# Nanobody changes at a thioredoxin interface

The target is thioredoxin from a Candidatus Saccharibacteria bacterium: MKLVILYRPLSEHGSKTEEFMREYRRIYPESKIEVIEIDTREGMAMASLYDVVQYPAILALRTDGSVADIWQGDNFPLMQEVLATTRT

The starting nanobody, numbered sequentially along its chain, is: QVQLQESGGGLVQAGGSLRLSCTTSGLTFSSADGSWFRQAPGEEREFVGAIRAAGGATDYADSVKGRFTISRDNAKNTFYLQMNSLKTEDTAVYYCAAHESRGRYAGGAPIYWGQGTQVTVSS

Predicted starting complex, target first:
């Protein structure tokens, strides 16, 4: 299980996204987090593939690339929700 | 070692203008996005605006649109914040931030911060 984070660093939504990632890594230091900038070909391809229409977006992906959960927009999930998904 | 150093802060009367500079070293400036944040006493740090490496696109918080302009000089490895029509509510410590835009990161995107420069707008 890994988190893939789609966002724009150094943006109005970026600070909350970075705070979320810091907190997640503090709790789960062995975690696999991947960041993809949204203004790139790869970012647009990921958004299309997983039907992401709002940023920031947090994707919990299984090792085969299947979706365990997706959270998108300014309404961040509770840390416990994400941990319940990524630890199972 | 990446370093960002802000300069140009000071005391200015409301309605006045001030230009802040952020000189960078230790990063590939042509691939770096730059941003300005500010923090007033007792408040959380807030986004002011950003300028992107690709295309030079700019983005601003609503509270400063039309009054503040971000620019960059790649020859001097420097970001600028031109502040016009200053208001007393613009009083804050202003921070420059940067990251090298690479599109993809294992772990979080590294973000570098300056030490801040004080801007005080008197009535």

All structures and effects described here come from computation, and none was measured in an experiment.

## CDR3 and the target's helix

What do A54R, A106E and G108P do to the starting binder? A54 has no steady contact, A106 grazes target I33, and G108 grazes target R25 and V35.

The modelled interface improves, and this design becomes the current lead. E106 forms a salt bridge with target R25, P108 packs against target M21, and R54 finds no steady partner. Charge pairing and a stiffer, nonpolar residue beside the helix probably both help.

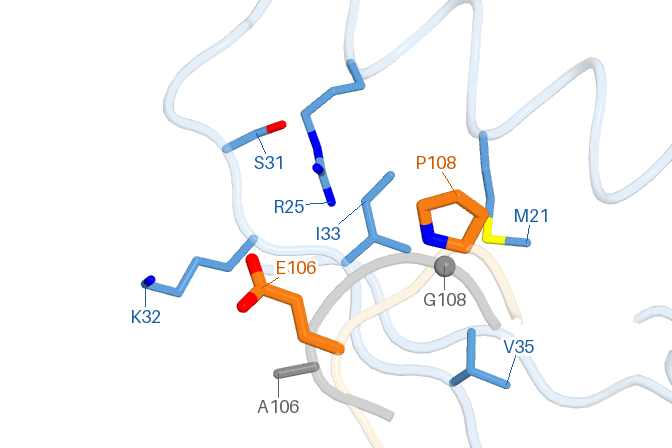
A106E and G108P near target M21, R25 and I33, with old side chains gray, new ones orange and target residues blue. The close-ups each come from a single predicted structure, whose polar contacts are dashed; the text follows the consensus of the predictions, so the two can differ.

## Along the target's loop and strand

How does the current lead fare with R52Q, A98F and P108D? R52 lies against target R8, despite their like charges, and hydrogen-bonds to the backbone of target P9 and L10. A98 brushes target L10, and P108 rests on target M21.

Predicted affinity is far lower. Q52 only skims target R8 and D39, D108 has no steady contact, and F98 adds no packing. Losing hold of both loop and helix is the likely cause.

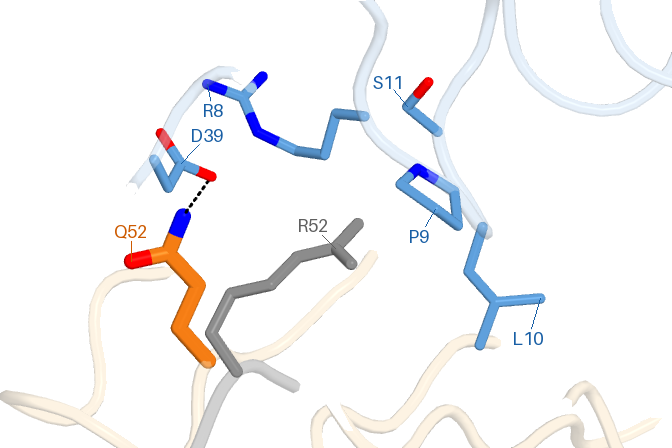
R52Q beside target R8, P9 and L10.

What follows from G103L and Y105E? G103 and Y105 pair backbone to backbone with target E37 and V35, respectively. Y105 also packs on both and hydrogen-bonds to E37.

The variant is much less likely to bind, by the model, which cannot place it reliably. Leucine may crowd the paired backbones, while glutamate replaces a ring with a charge that target E37 should repel.

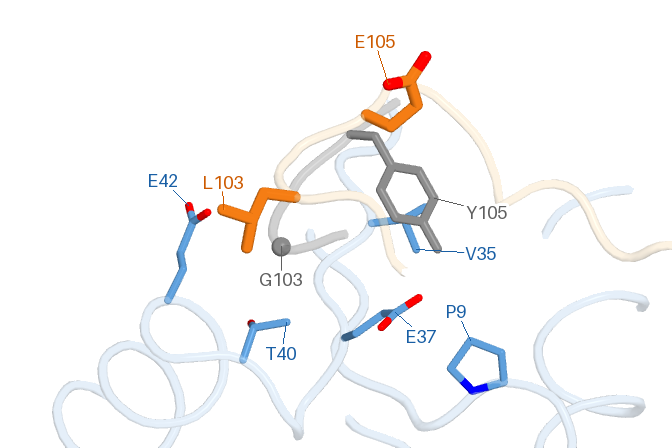
G103L and Y105E near target V35, E37 and T40.

What happens with G34A and E106Q? G34 lightly touches target L10, and E106 forms the salt bridge with target R25.

This is a poorer predicted binder. A34 stays peripheral, and Q106 merely grazes target I33 and E34. Losing the charge pair is a plausible cost, though the added methyl at binder position 34 could also matter.

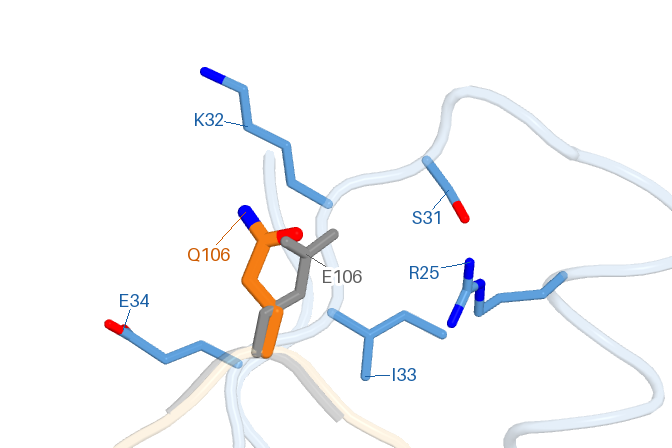
E106Q near target R25, I33 and E34.

How do H99A and P108G affect the interface? H99 packs on target P9 and L10 and hydrogen-bonds to target E37, while P108 covers target M21.

The modelled interface deteriorates. A99 retains only the L10 contact, and G108 hardly reaches the target. Both changes remove packing surface, and glycine probably loosens CDR3 as well.

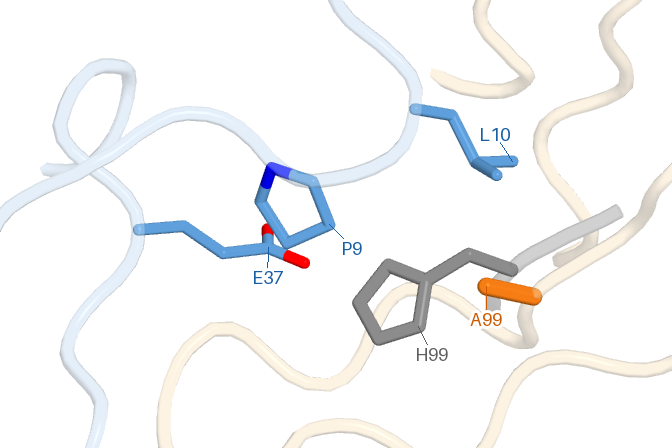
H99A beside target P9, L10 and E37.

## Around target R8 and L10

What comes of S35T with R52N? S35 sits against target L10, and R52 engages target R8, P9 and L10.

The pair is predicted to diminish binding sharply. T35 keeps its packing and adds a hydrogen bond to the L10 backbone, but N52 only brushes target D39. Like glutamine, asparagine seems too small to cover target R8.

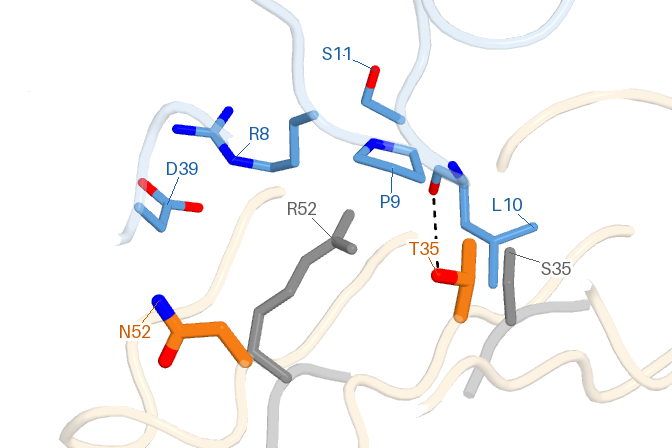
R52N and S35T near target R8, L10 and D39.

What about R52Y with A109P? R52 holds the same contacts along the target's loop, and A109 packs on target P9.

Predicted affinity is higher, and both changes enter the current lead. Y52 packs on target R8, P109 settles against target Y7 and V35, and binder S35 gains a hydrogen bond to the target L10 backbone. Tyrosine plausibly supplies arginine's reach without its repulsion, though proline may share the credit.

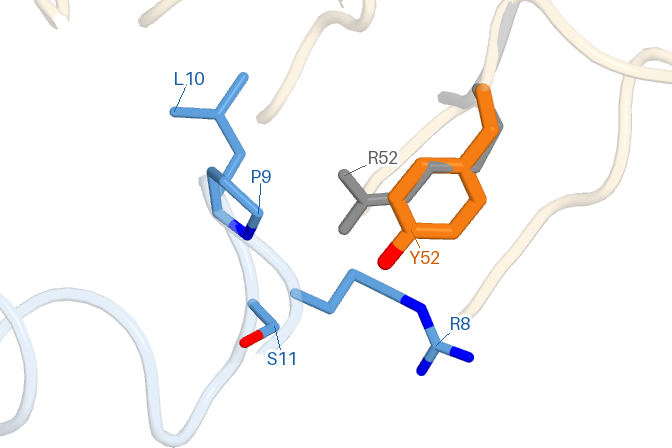
R52Y beside target R8, P9 and L10.

## Around target E37 and L10

What is the effect of G103K and I111D? G103 uses its backbone to hydrogen-bond with target E37, and I111 packs on target L10 and E18.

The modelled interface deteriorates badly. K103 loses those bonds and forms no salt bridge, despite the acidic residues nearby. D111 still touches L10 but brings a negative charge close to E18. Lost backbone pairing and repulsion could each contribute.

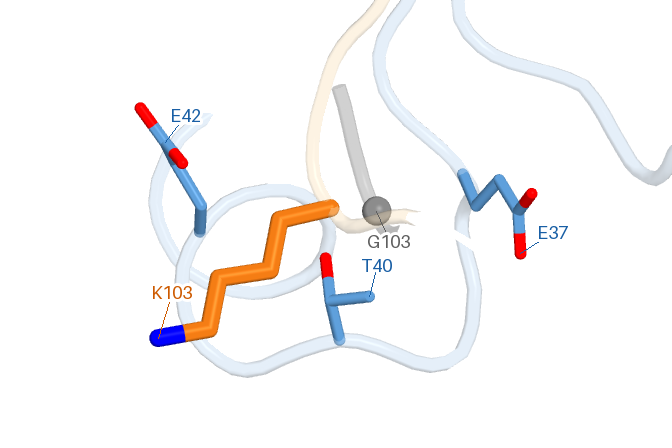
G103K near target E37, T40 and E42.

Where do H99Q and R102L leave the design? H99 packs on target P9 and L10 and bonds to target E37, which R102 only grazes.

Predicted affinity is essentially unchanged, and the current lead stays. Q99 reproduces the histidine's contacts, while L102 remains marginal. Neither the histidine ring nor the charge at binder position 102 appears essential.

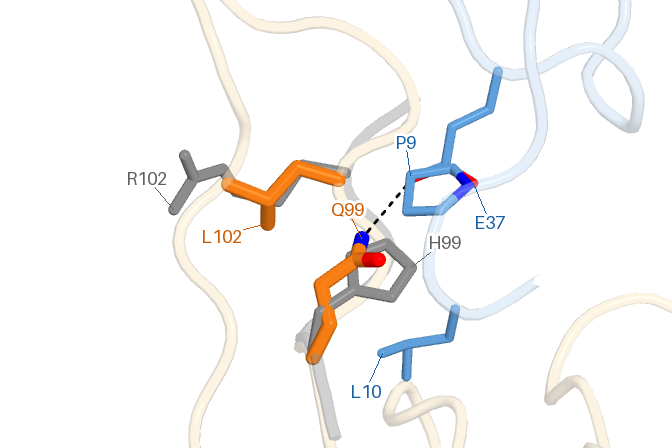
H99Q and R102L near target P9, L10 and E37.

What results from S35F, S101G and Y105R together? S35 packs on target L10 and bonds to its backbone. S101 and Y105 both hydrogen-bond to target E37, and Y105 also lies along target V35.

This is a far poorer predicted binder, with no dependable docked structure. Phenylalanine may not fit serine's space, and the other changes remove hydroxyls that suit a carboxylate. Their separate effects cannot be told apart.

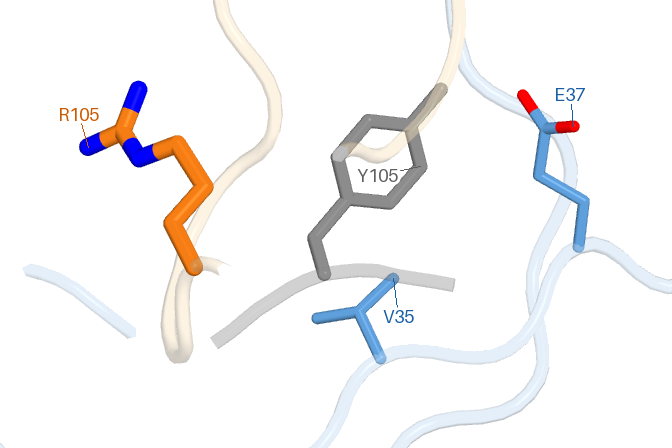
Y105R near target V35 and E37, with the variant laid onto the earlier design's pose.

How does the current lead respond to D33E and S35T? D33 sits near the like charge of target E37, and S35 packs and bonds at target L10.

The changes are predicted to diminish binding. E33 keeps the unfavorable charge pairing, and T35 makes the same contacts as serine. The contacts do not explain the decline.

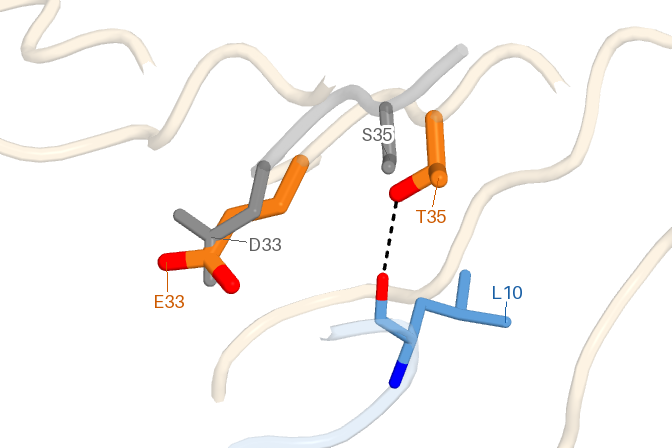
S35T and D33E, with target L10.

## CDR3 and the edge of the target's sheet

What do G34P, R102P and G107N bring? G34 and R102 only brush target L10 and E37, respectively, while G107 pairs with the backbone of target I33.

Predicted affinity is much lower. N107 loses that pairing, P34 has no steady contact, and P102 stays marginal. Binder H99, G103 and Y105 each lose a hydrogen bond to target E37, suggesting that the changes distort CDR3. Proline restricts the backbone, and glycine allows turns that other residues resist.

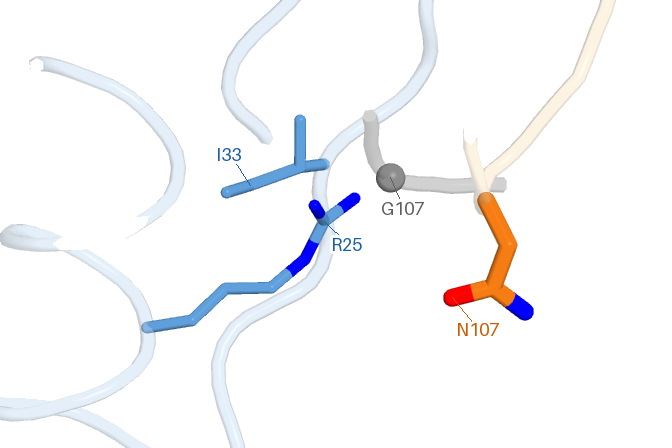
G107N near target R25 and I33.

How do R54F, Y105N and P109F play out? In the current lead, R54 now forms a salt bridge with target E37. Y105 engages target V35 and E37, and P109 packs on target Y7 and V35.

By the model, the variant is far less likely to bind. F54 packs on target D39, T40, R41 and M44, and F109 extends to target P9 and E37. N105, however, keeps only its backbone pairing, and binder G107 loses its bond to target I33. Extra aromatic contact apparently cannot offset a weakened hold on the strand.

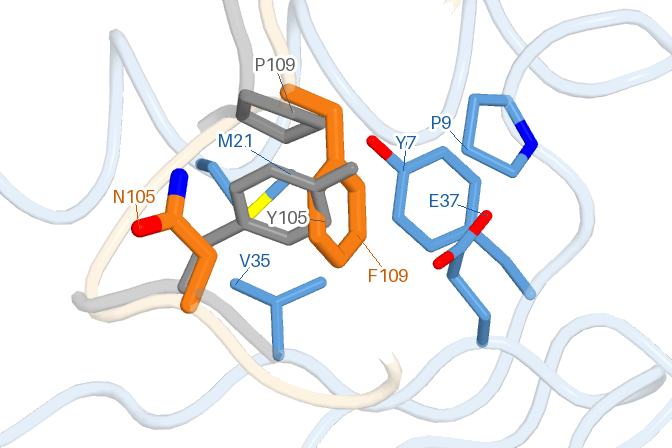
P109F and Y105N near target Y7, V35 and E37.

What happens when S35N accompanies P109Q? S35 packs and bonds at target L10, and P109 lies on target Y7 and V35.

The pair is predicted to diminish binding greatly, and no reliable complex emerges. Asparagine may crowd the serine site, while glutamine puts a flexible polar group on a largely nonpolar patch. Either could be responsible.

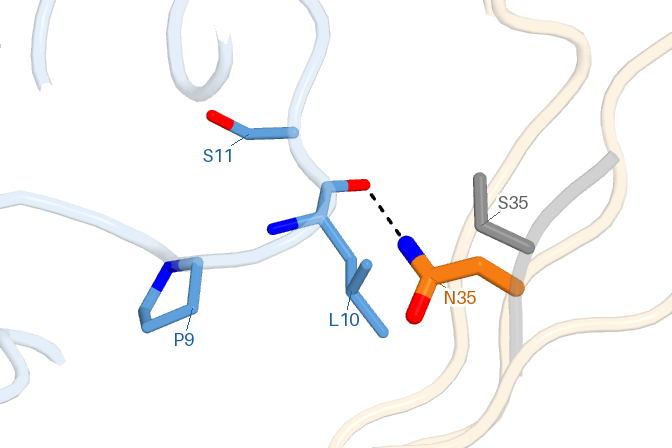
S35N beside target P9, L10 and S11.

## The target's E37 to T40 stretch

What is the result of R54S and R102Y? R54 makes its salt bridge with target E37, which R102 scarcely touches.

The modelled interface holds about level, so the current lead is kept. S54 has no steady contact, and Y102 stays peripheral. The R54 bridge seems dispensable, although binder E106 regains a salt bridge with target R25 that may compensate.

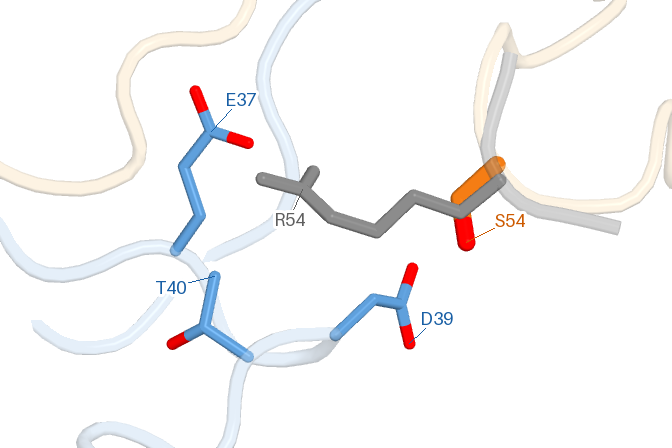
R54S near target E37, D39 and T40.

How do A98T and G103Y fare? A98 grazes target L10, and the G103 backbone hydrogen-bonds with target E37.

The result is a much poorer predicted binder. T98 remains marginal. Y103 preserves the backbone pairing and packs on target T40, but loses glycine's additional bond to E37. Every replacement of G103 so far has fared badly, hinting that a side chain strains this turn, though each came with another change.

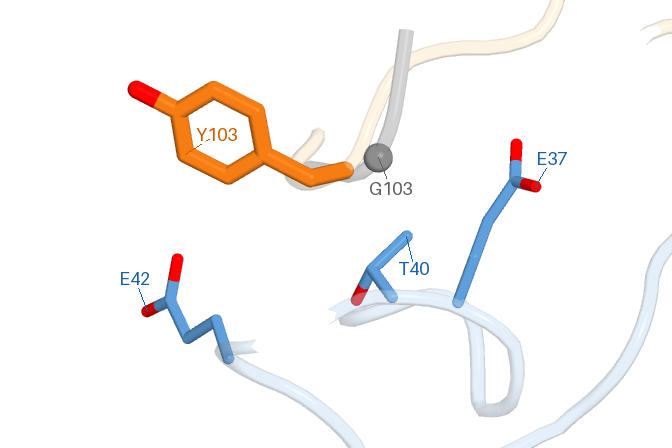
G103Y near target E37, T40 and E42.

## The target's R8 to L10 loop

What do A57F and H99I do? A57 has no steady contact, while H99 packs on target P9 and L10 and bonds to target E37.

They are predicted to boost binding, and both join the current lead. F57 packs on target R8 and D39, and binder Y52 gains a bond to the target L10 backbone. I99 keeps the packing without the E37 bond. The new ring and a nonpolar match for P9 and L10 probably outweigh that loss.

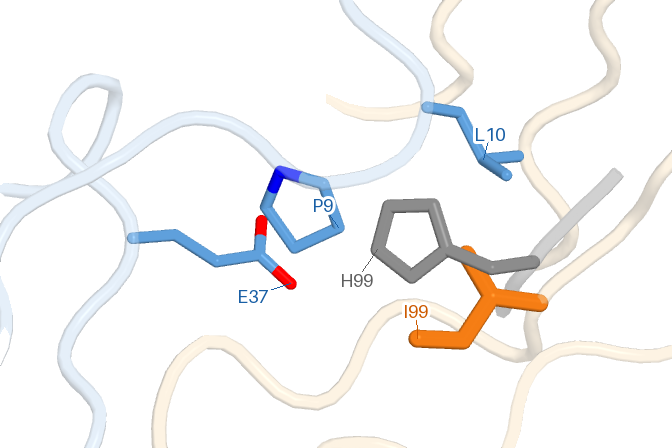
H99I beside target P9, L10 and E37.

What follows from F57Y and I111D? F57 rests on target R8 and D39, and I111 on target L10 and E18.

Predicted affinity is far lower. Y57 hydrogen-bonds to R8 and D39 but no longer packs on R8. D111 loses isoleucine's packing and faces the negative charge of E18. Aspartate is the likelier culprit, given its earlier showing, but it is never tested alone.

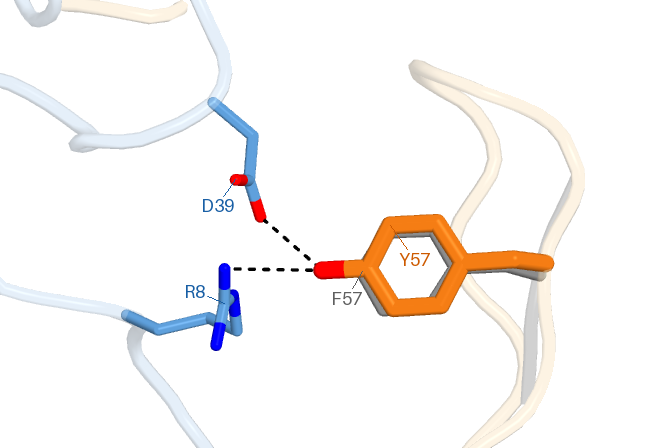
F57Y beside target R8 and D39.

## What the target wants from a binder

The best design carries R52Y, A54R, A57F, H99I, A106E, G108P and A109P. It is a far better predicted binder than the start, with a confidently modelled interface.

Its sequence is: QVQLQESGGGLVQAGGSLRLSCTTSGLTFSSADGSWFRQAPGEEREFVGAIYARGGFTDYADSVKGRFTISRDNAKNTFYLQMNSLKTEDTAVYYCAAIESRGRYEGPPPIYWGQGTQVTVSS

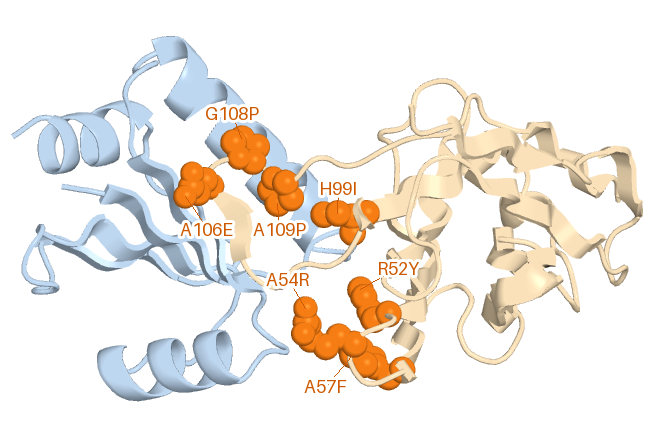
The final complex, with the target pale blue, the binder pale orange and side chains that differ from the start as orange spheres.

The predictions favor a CDR3 that pairs with the target's strand through binder G103, Y105 and G107. Binder S101 and Y105 hydrogen-bond to target E37, and binder R104 forms salt bridges with target E34 and E42. Prolines at binder positions 108 and 109 suit target M21, Y7 and V35.

At the target's loop, the predictions favor aromatic rings at binder positions 52 and 57 against R8, and a small serine at 35 against L10. Isoleucines at 99 and 111 cover the nonpolar surface of target P9 and L10. Binder positions 54 and 102 appear more tolerant. Glutamate at 106 can pair with target R25, although the final model lacks that bridge.

The predictions disfavor replacing binder G103, Y105 or G107, enlarging S35, putting an amide side chain at 52, and placing an acid at 111 beside target E18. Because every trial combines changes, these preferences remain inferences.